# Side-chain changes in a minibinder against a bacterial Aha1-like protein

A site made largely of loops, with exposed backbone groups and charges among aromatic and methionine side chains, asks a binder to cover nonpolar surface without stranding polar groups. The site studied here belongs to a bacterial Activator of Hsp90 ATPase homologue 1/2-like C-terminal domain-containing protein.

Target sequence: MQIEGRTNRVELASVEIEQELTIAAPPAHVYDCYVNGISQWWSRDWVMGGPRTTEIVIEQQPGGRLLEVWEGGGGCLWAFVQSLSPGRMISFSIPEGVMWSGAGMFRLVFADAEDGNGTVLKLSHHCFNQYSEDAHSGYVEGWTELIGRRLKEHAEDRAVDNAVRPGGTLA

Starting 79-residue minibinder: DIEVEVEKDEDDPGMYVAVITIRVGDTTIQVQVNKHESGKINLYIQITDGDQVRFDFVRVPDEEAAAEAIERVVERVQQ

In silico complex, binder last:
């Protein structure tokens, strides 16, 4: 095995993801499900601590933390709240050094559906990665499962049931 | 010169977290490997070269693909 030849840097690539979907529930309800229900609908496929992870917390103010909590008192930061308009929008800055993404941002906009019934949810995730088309497709798969299916189902189920909220257990 | 260190958390047979540290000269590659019940594996990759830190993310269908992805990162660092 040849080691210590010429050292080359890994080239950075940007990842830009835009997704849009319709949810059959009002924007304020979908927003509430996102920020207050995230531990209930988020998948263990997409946590950093695996079996140790107990909850996901959003401190709902500018500069608040989006963080993952582990049993035993540890955890990790995912992002900081950059700005929010309750019921309508929340955006996050992703600092360098977190493990789930390159530095960047992601943002959710909760708008009225054009037909007046429900929400159009737009998700944007822009970041630098050090490598590849694989990162883009992986993030797309993750956001499709998390937002496109799990949040959507969670919000629609509770809109029908008039918002009986389950306990905060990760699925 | 490649040195490999593995730290493994095997508390859940359907899901696990492992950290692989690979040193290639003065460059450190840290890979967090998350496998869960679906069988898919998330690789969170941090490459440190002096004070420069770079990130990559790779999601792969199985352990063989994960090993191949890690090998590709090592090869790229060696170049």
């Amino acid at each position: 095995m040849q080691i210590e030849g010429r050292t080359n840097r890994v080239e950075l690539a940007s990842v830009e993801i835009e997704q849009e979907l319709t949810i059959a529930a009002p924007p304020a309800h979908v927003y509430d499900c996102y920020v207050n229900g995230i531990s209930q609908w988020w998948s263990r496929d997409w946590v950093m601590g695996g079996p140790r992870t107990t909850e996901i917390v959003i401190e709902q103010q500018p500069g608040g933390r989006l963080l993952e909590v582990w049993e035993g008192g540890g955890g990790c930061l995912w992002a900081f709240v950059q700005s929010l308009s309750p019921g309508r929008m929340i955006s996050f800055s992703i600092p360098e050094g977190v493990m789930w993404s390159g530095a960047g941002m992601f943002r959710l906009v909760f708008a009225d559906a054009e037909d007046g019934n429900g929400t159009v949810l737009k998700l944007s995730h822009h970041c630098f990665n050090q490598y590849s088309e694989d990162a883009h497709s992986g993030y797309v798969e993750g956001w499709t499962e998390l937002i496109g299916r799990r949040l959507k189902e969670h919000a629609e189920d509770r809109a029908v049931d008039n918002a009986v909220r389950p306990g905060g257990t990760l699925a | 010169d490649i040195e490999v260190e593995v730290e493994k958390d095997e508390d859940d047979p359907g899901m696990y977290v492992a950290v692989i540290t690979i040193r290639v000269g003065d460059t450190t590659i840290q890979v967090q490997v998350n496998k869960h019940e679906s069988g898919k594996i998330n690789l969170y990759i941090q490459i440190t070269d002096g004070d420069q830190v770079r990130f990559d993310f790779v999601r792969v269908p199985d352990e063989e693909a994960a090993a191949e992805a890690i090998e590709r990162v090592v090869e790229r660092v060696q170049q």

No measurements were involved; all structures and effects were predicted. Each step mutated the template, meaning the best design so far, and was compared with it.

## Step 1: D1F

In the D1F variant, the binder's predicted hold on the target was far weaker. Binder Asp1, in the terminal loop, had no stable target contact, and the variant could not be placed reliably, so contacts did not explain the loss. The mutation was discarded.

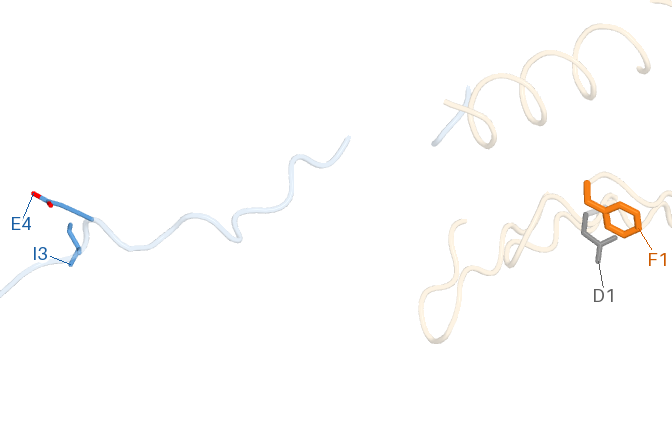
D1F near target Ile3 and Glu4, with the old side chain gray, the new one orange and target residues blue. Each close-up shows one of several predicted models, with close polar atoms joined by dashes; the text follows the consensus of the predictions, so the two can differ.

## Step 2: V53I/F55Y/D56N/R76L

When modeled, V53I/F55Y/D56N/R76L appeared to impair binding severely and was rejected. On binder strand 5, Val53 had grazed target Glu96, and Phe55 had rested against target Met99 through Gly102. Binder Asp56 and the helical Arg76 had both met target Tyr131. No dependable arrangement emerged, and no single mutation could be blamed.

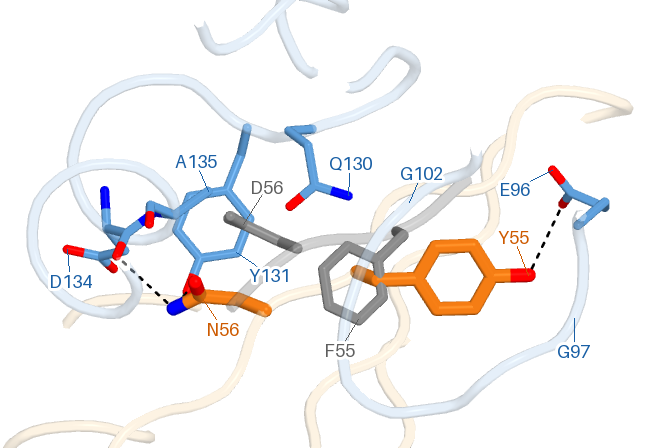
F55Y/D56N with target Glu96, Gly102, Tyr131 and Asp134.

## Step 3: F55Y

Relative to the template, F55Y gave a better predicted binder and was carried forward. Binder Tyr55 kept the ring against target Trp100, Ser101 and Gly102, hydrogen-bonded to target Glu96, and paired its backbone with target Asn129 and Tyr131. Binder Gln30 and Gln32 also engaged target Trp100, although binder Asp9 lost its salt bridge to target Arg52. The added hydroxyl probably suited this partly polar site, and the loss in step 2 evidently involved the accompanying mutations.

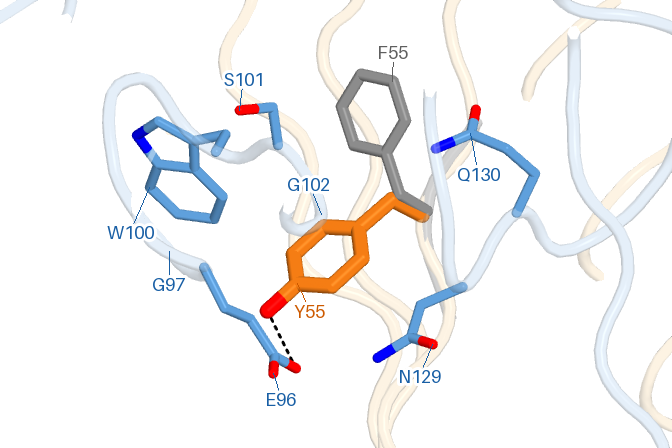
F55Y with target Glu96, Trp100 and Asn129, the old binder overlaid on the new pose.

## Step 4: M15E/H36Y

The binder bearing M15E/H36Y was predicted to stick about as well as the template, which was retained. Binder position 15, on strand 2, lost contact with target Pro51. On strand 3, binder Tyr36 hydrogen-bonded to the target backbone at Val47, whereas histidine had done so at Arg44. Gains and losses may have canceled.

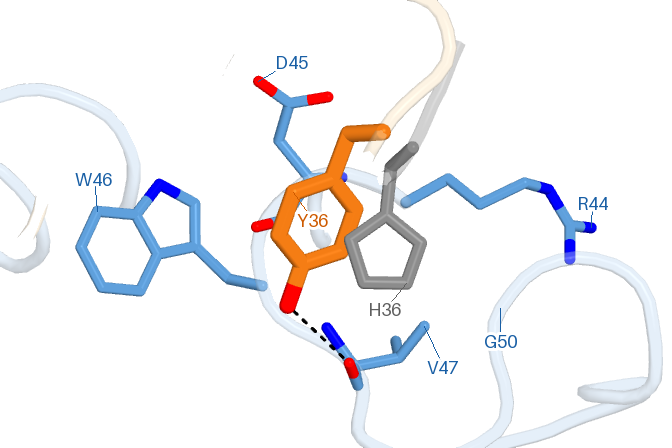
H36Y with target Arg44, Asp45 and Val47.

## Step 5: Q30M/H36E/S38E/K40H

For this binder, Q30M/H36E/S38E/K40H hindered predicted binding and was dropped. Binder Met30 still lay against target Trp100, but binder Glu36 brought a like charge beside target Asp45. Binder Ser38's hydrogen bond to that aspartate disappeared, as did binder Lys40's salt bridge to target Glu141. A more negative surface probably suited this acidic patch poorly.

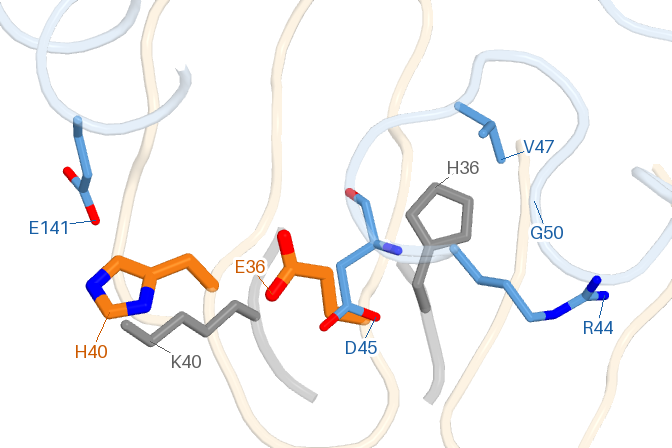
H36E/K40H with target Arg44, Asp45 and Glu141.

## Step 6: V17T/N42V/R54Y/F57Q

In the V17T/N42V/R54Y/F57Q variant, the computed hold was much weaker, and the template stood. Binder Phe57 had nestled among target Trp46, Ala135, Gly138 and Tyr139, while binder Asn42 had hydrogen-bonded to the backbone of target Asp45. Glutamine lacks the ring and valine the amide, but without a credible complex these remained only possible causes.

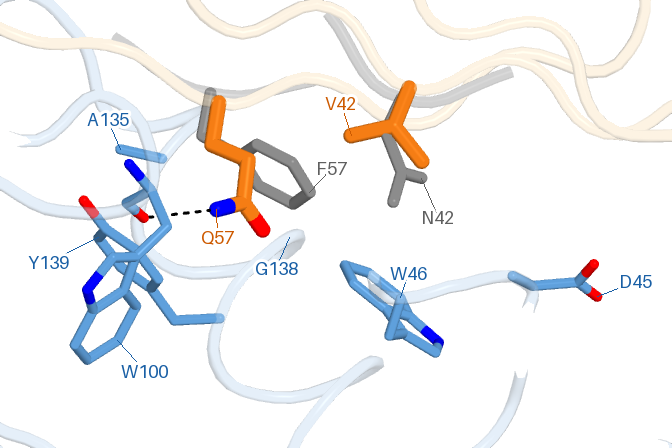
N42V/F57Q with target Asp45, Trp46, Gly138 and Tyr139.

## Step 7: M15V/Q30Y/Y55L/R59M

Modeling suggested that M15V/Q30Y/Y55L/R59M greatly impaired binding, and it was not kept. Binder Leu55 only brushed target Gly97 and Val98, forfeiting the tyrosine's hydrogen bonds. Binder Met59 stayed against target Trp46 but lacked arginine's salt bridges to target Asp45 and Glu141. Binder positions 15 and 30 also lost contact, so the damage may have been shared.

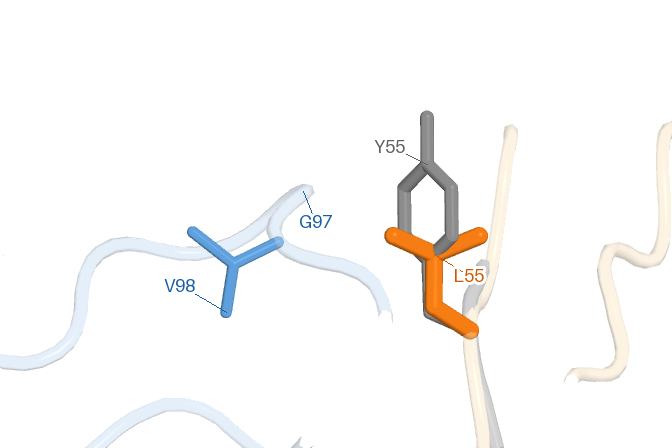
Y55L with target Gly97 and Val98, the old binder overlaid on the new pose.

## Step 8: V58I

Compared with the template, V58I gave a roughly equivalent binder in the prediction and was not adopted. On strand 5, binder Val58 had no persistent target contact, and the larger isoleucine merely skimmed target Asp134, apparently too lightly to matter.

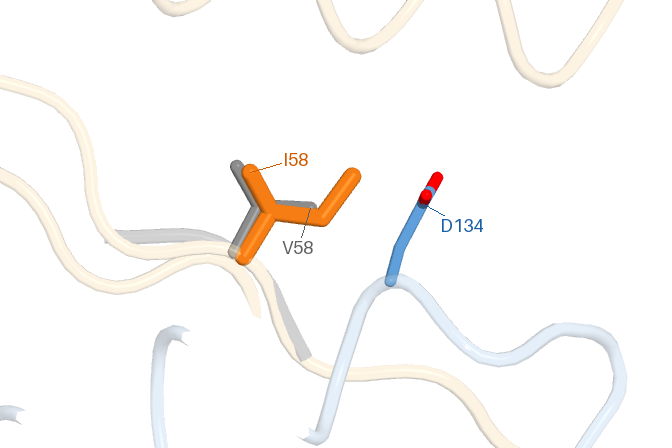
V58I with target Asp134.

## Step 9: M15E/V31I/H36Y/R54K

The binder bearing M15E/V31I/H36Y/R54K was predicted to stick better and became the template. Binder Glu15 and Tyr36 behaved as in the neutral step 4, implicating V31I, R54K or their combination with that pair. Yet binder Ile31, like valine, hardly reached target Trp100, and binder Lys54 kept target Tyr131 while losing target Leu12. The contacts left the gain unexplained.

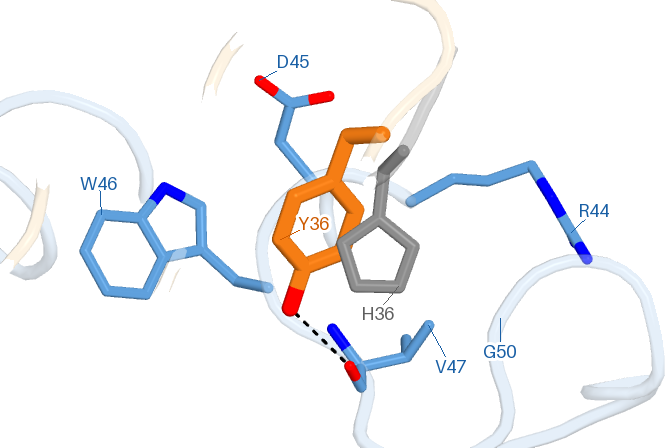
H36Y beside target Arg44, Asp45, Trp46 and Val47.

## Step 10: D11Q/Q32V/N34S/R76G

D11Q/Q32V/N34S/R76G strongly hindered computed binding and was rejected. On strand 3, binder Val32 still met target Trp100 but lacked glutamine's hydrogen bond, and binder Ser34 fell short of target Val47 and Met48. Binder Gly76 gave up most contact with target Tyr131. Shorter side chains plausibly loosened the fit, and glycine may have destabilized the helix.

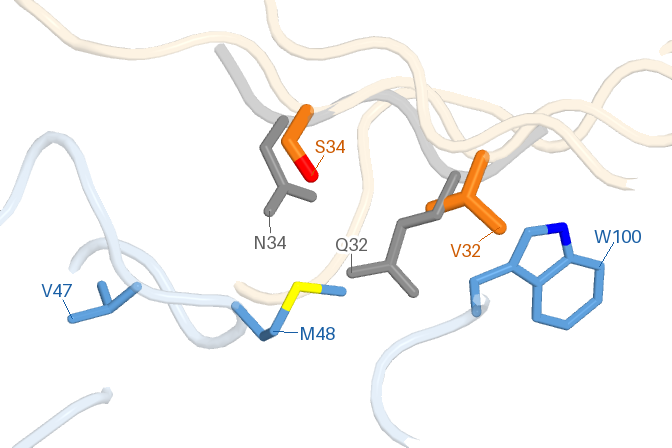
Q32V/N34S with target Val47, Met48 and Trp100.

## Step 11: D11L/Y16K/Q46K/R76E

In the D11L/Y16K/Q46K/R76E variant, the modeled hold was weaker, leaving the template unchanged. Binder Lys16 and Lys46 preserved contacts with target Pro51 and Trp100, respectively, but put charges beside largely nonpolar rings. Binder Glu76 lost target Tyr131. Either effect could have contributed.

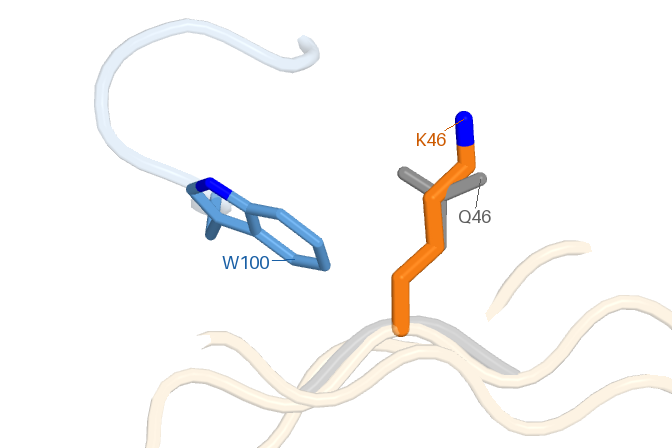
Q46K with target Trp100.

## Step 12: E10A

As modeled, E10A appeared to impair binding and was set aside. Neither residue at this strand 1 position contacted the target consistently. Elsewhere, binder Val53 and Phe57 lost backbone hydrogen bonds to target Asn129 and Ala135, and binder Asp56 approached the like-charged target Asp134, suggesting an indirect effect.

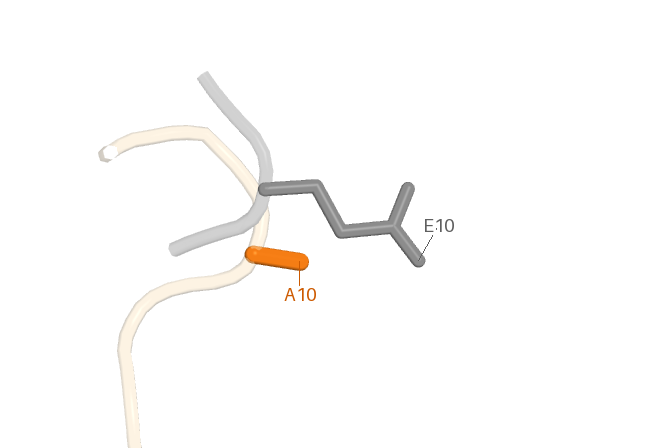
E10A, with no target residue near enough to draw.

## Step 13: D9L/E10A

Relative to the template, D9L/E10A made a better predicted binder and was carried forward. Binder Leu9 gave up the salt bridge to target Arg52, which Asp9 had regained in this template. Binder Ala10 now lay against target Pro51 and Arg52, and binder Asp12 and Glu15 also met that proline. Because E10A alone had been unfavorable, D9L made the difference here, perhaps by letting strand 1 settle against the target loop.

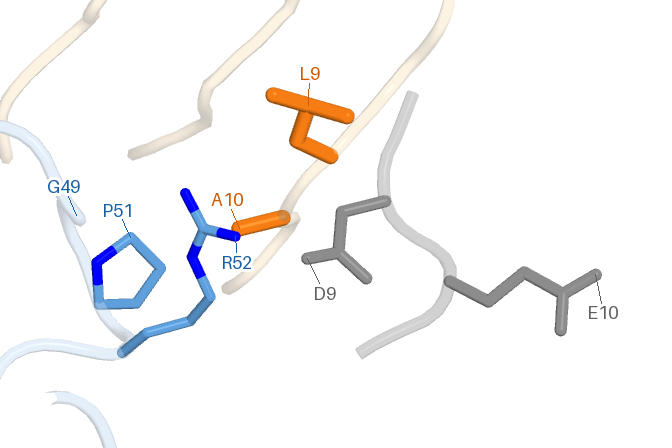
D9L/E10A with target Gly49, Pro51 and Arg52, the old binder overlaid on the new pose.

## Step 14: D11E/F57L

The binder bearing D11E/F57L was expected to stick far worse than the template and was discarded. Binder Leu57 retained target Gly138 and Tyr139 but lost target Trp46 and Ala135, including the backbone pairing. Binder positions 10 to 12 also parted from target Pro51. As in step 6, a need for the aromatic ring was plausible but not isolated.

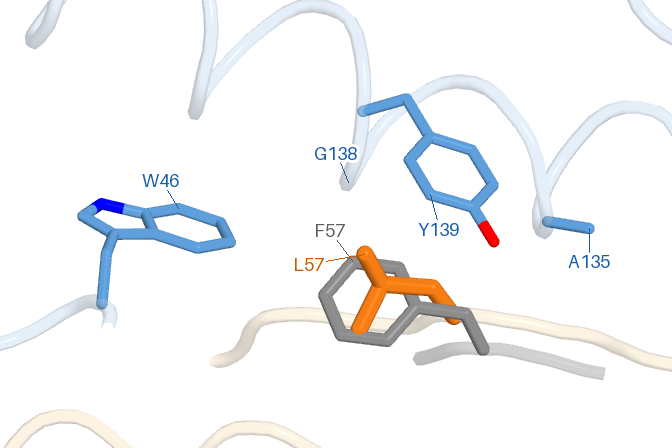
F57L with target Trp46, Ala135, Gly138 and Tyr139.

## Step 15: G14D/D51S/E71A/Q78M

For this binder, G14D/D51S/E71A/Q78M was predicted to be about neutral and was not retained. These loop and helix positions made no lasting target contact before or after, consistent with the outcome, although binder Tyr36 and Asn42 lost hydrogen bonds to the backbone of target Asp45.

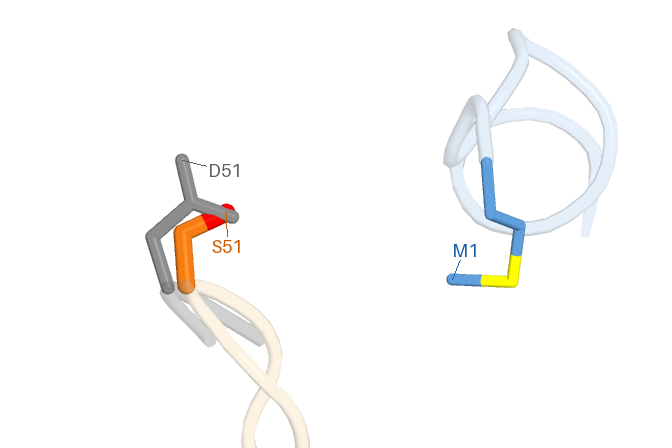
D51S with target Met1.

## Step 16: A18R

In the A18R variant, the predicted hold was weaker, so alanine stayed. Neither residue at this strand 2 position engaged the target steadily. However, binder Ala10 and Asp12 left target Pro51 while binder Tyr16 met it, suggesting that the bulky arginine disturbed strand 1.

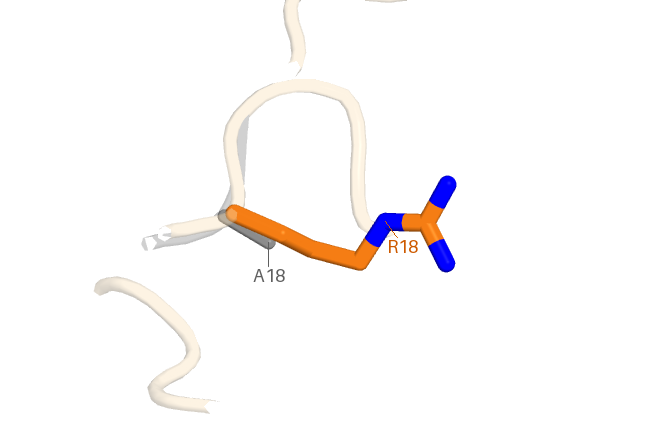
A18R, with no target residue within drawing range.

## Step 17: Y36L

In the model, Y36L appeared to impair binding and was rejected. Binder Leu36 still touched target Asp45 but lost target Arg44 and the hydrogen bonds to the target backbone at Asp45 and Val47. Binder Ser38 also lost its bond to target Asp45. Nonpolar bulk alone seemed insufficient here.

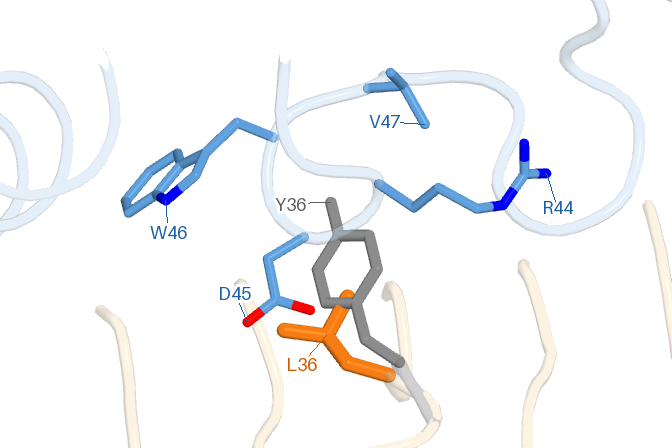
Y36L with target Arg44, Asp45, Trp46 and Val47.

## The resulting design and the target's preferences

The best design carried D9L/E10A/M15E/V31I/H36Y/R54K/F55Y and was predicted to bind far better than the start, with a confidently modeled interface.

Final sequence: DIEVEVEKLADDPGEYVAVITIRVGDTTIQIQVNKYESGKINLYIQITDGDQVKYDFVRVPDEEAAAEAIERVVERVQQ

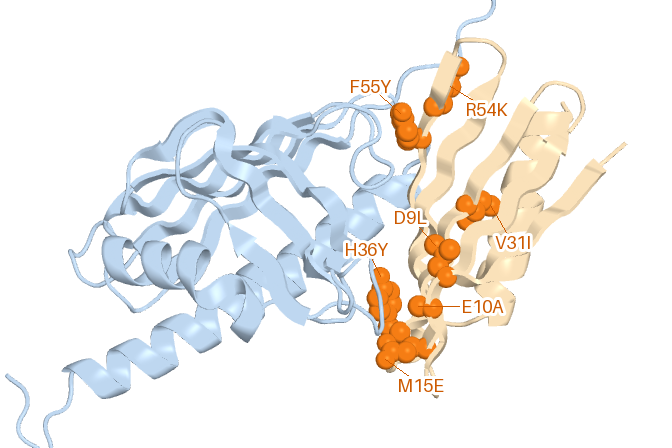
The final complex, with the target pale blue, the binder pale orange and side chains differing from the start as orange spheres.

The predictions favored an interface built around binder strand 5. Tyrosine at binder position 55, combining a ring against target Trp100 with a hydrogen bond to target Glu96, had the most direct support. Grouped mutations also suggested keeping binder Phe57 against target Trp46 and Tyr139, binder Arg59 and Lys40 as positive partners for the acidic patch, and binder Arg76 against target Tyr131.

On binder strand 3, the models favored amides at positions 32 and 34 and a hydrogen-bonding ring at 36, facing exposed target backbone. On binder strand 1, they favored Leu9 together with Ala10, near target Pro51 and Arg52. Designs fared worse in the predictions when they placed negative charge beside target Asp45, replaced the rings at binder positions 36, 55 or 57 with leucine, or introduced phenylalanine at binder position 1 or arginine at 18, even though those two positions lay outside the interface.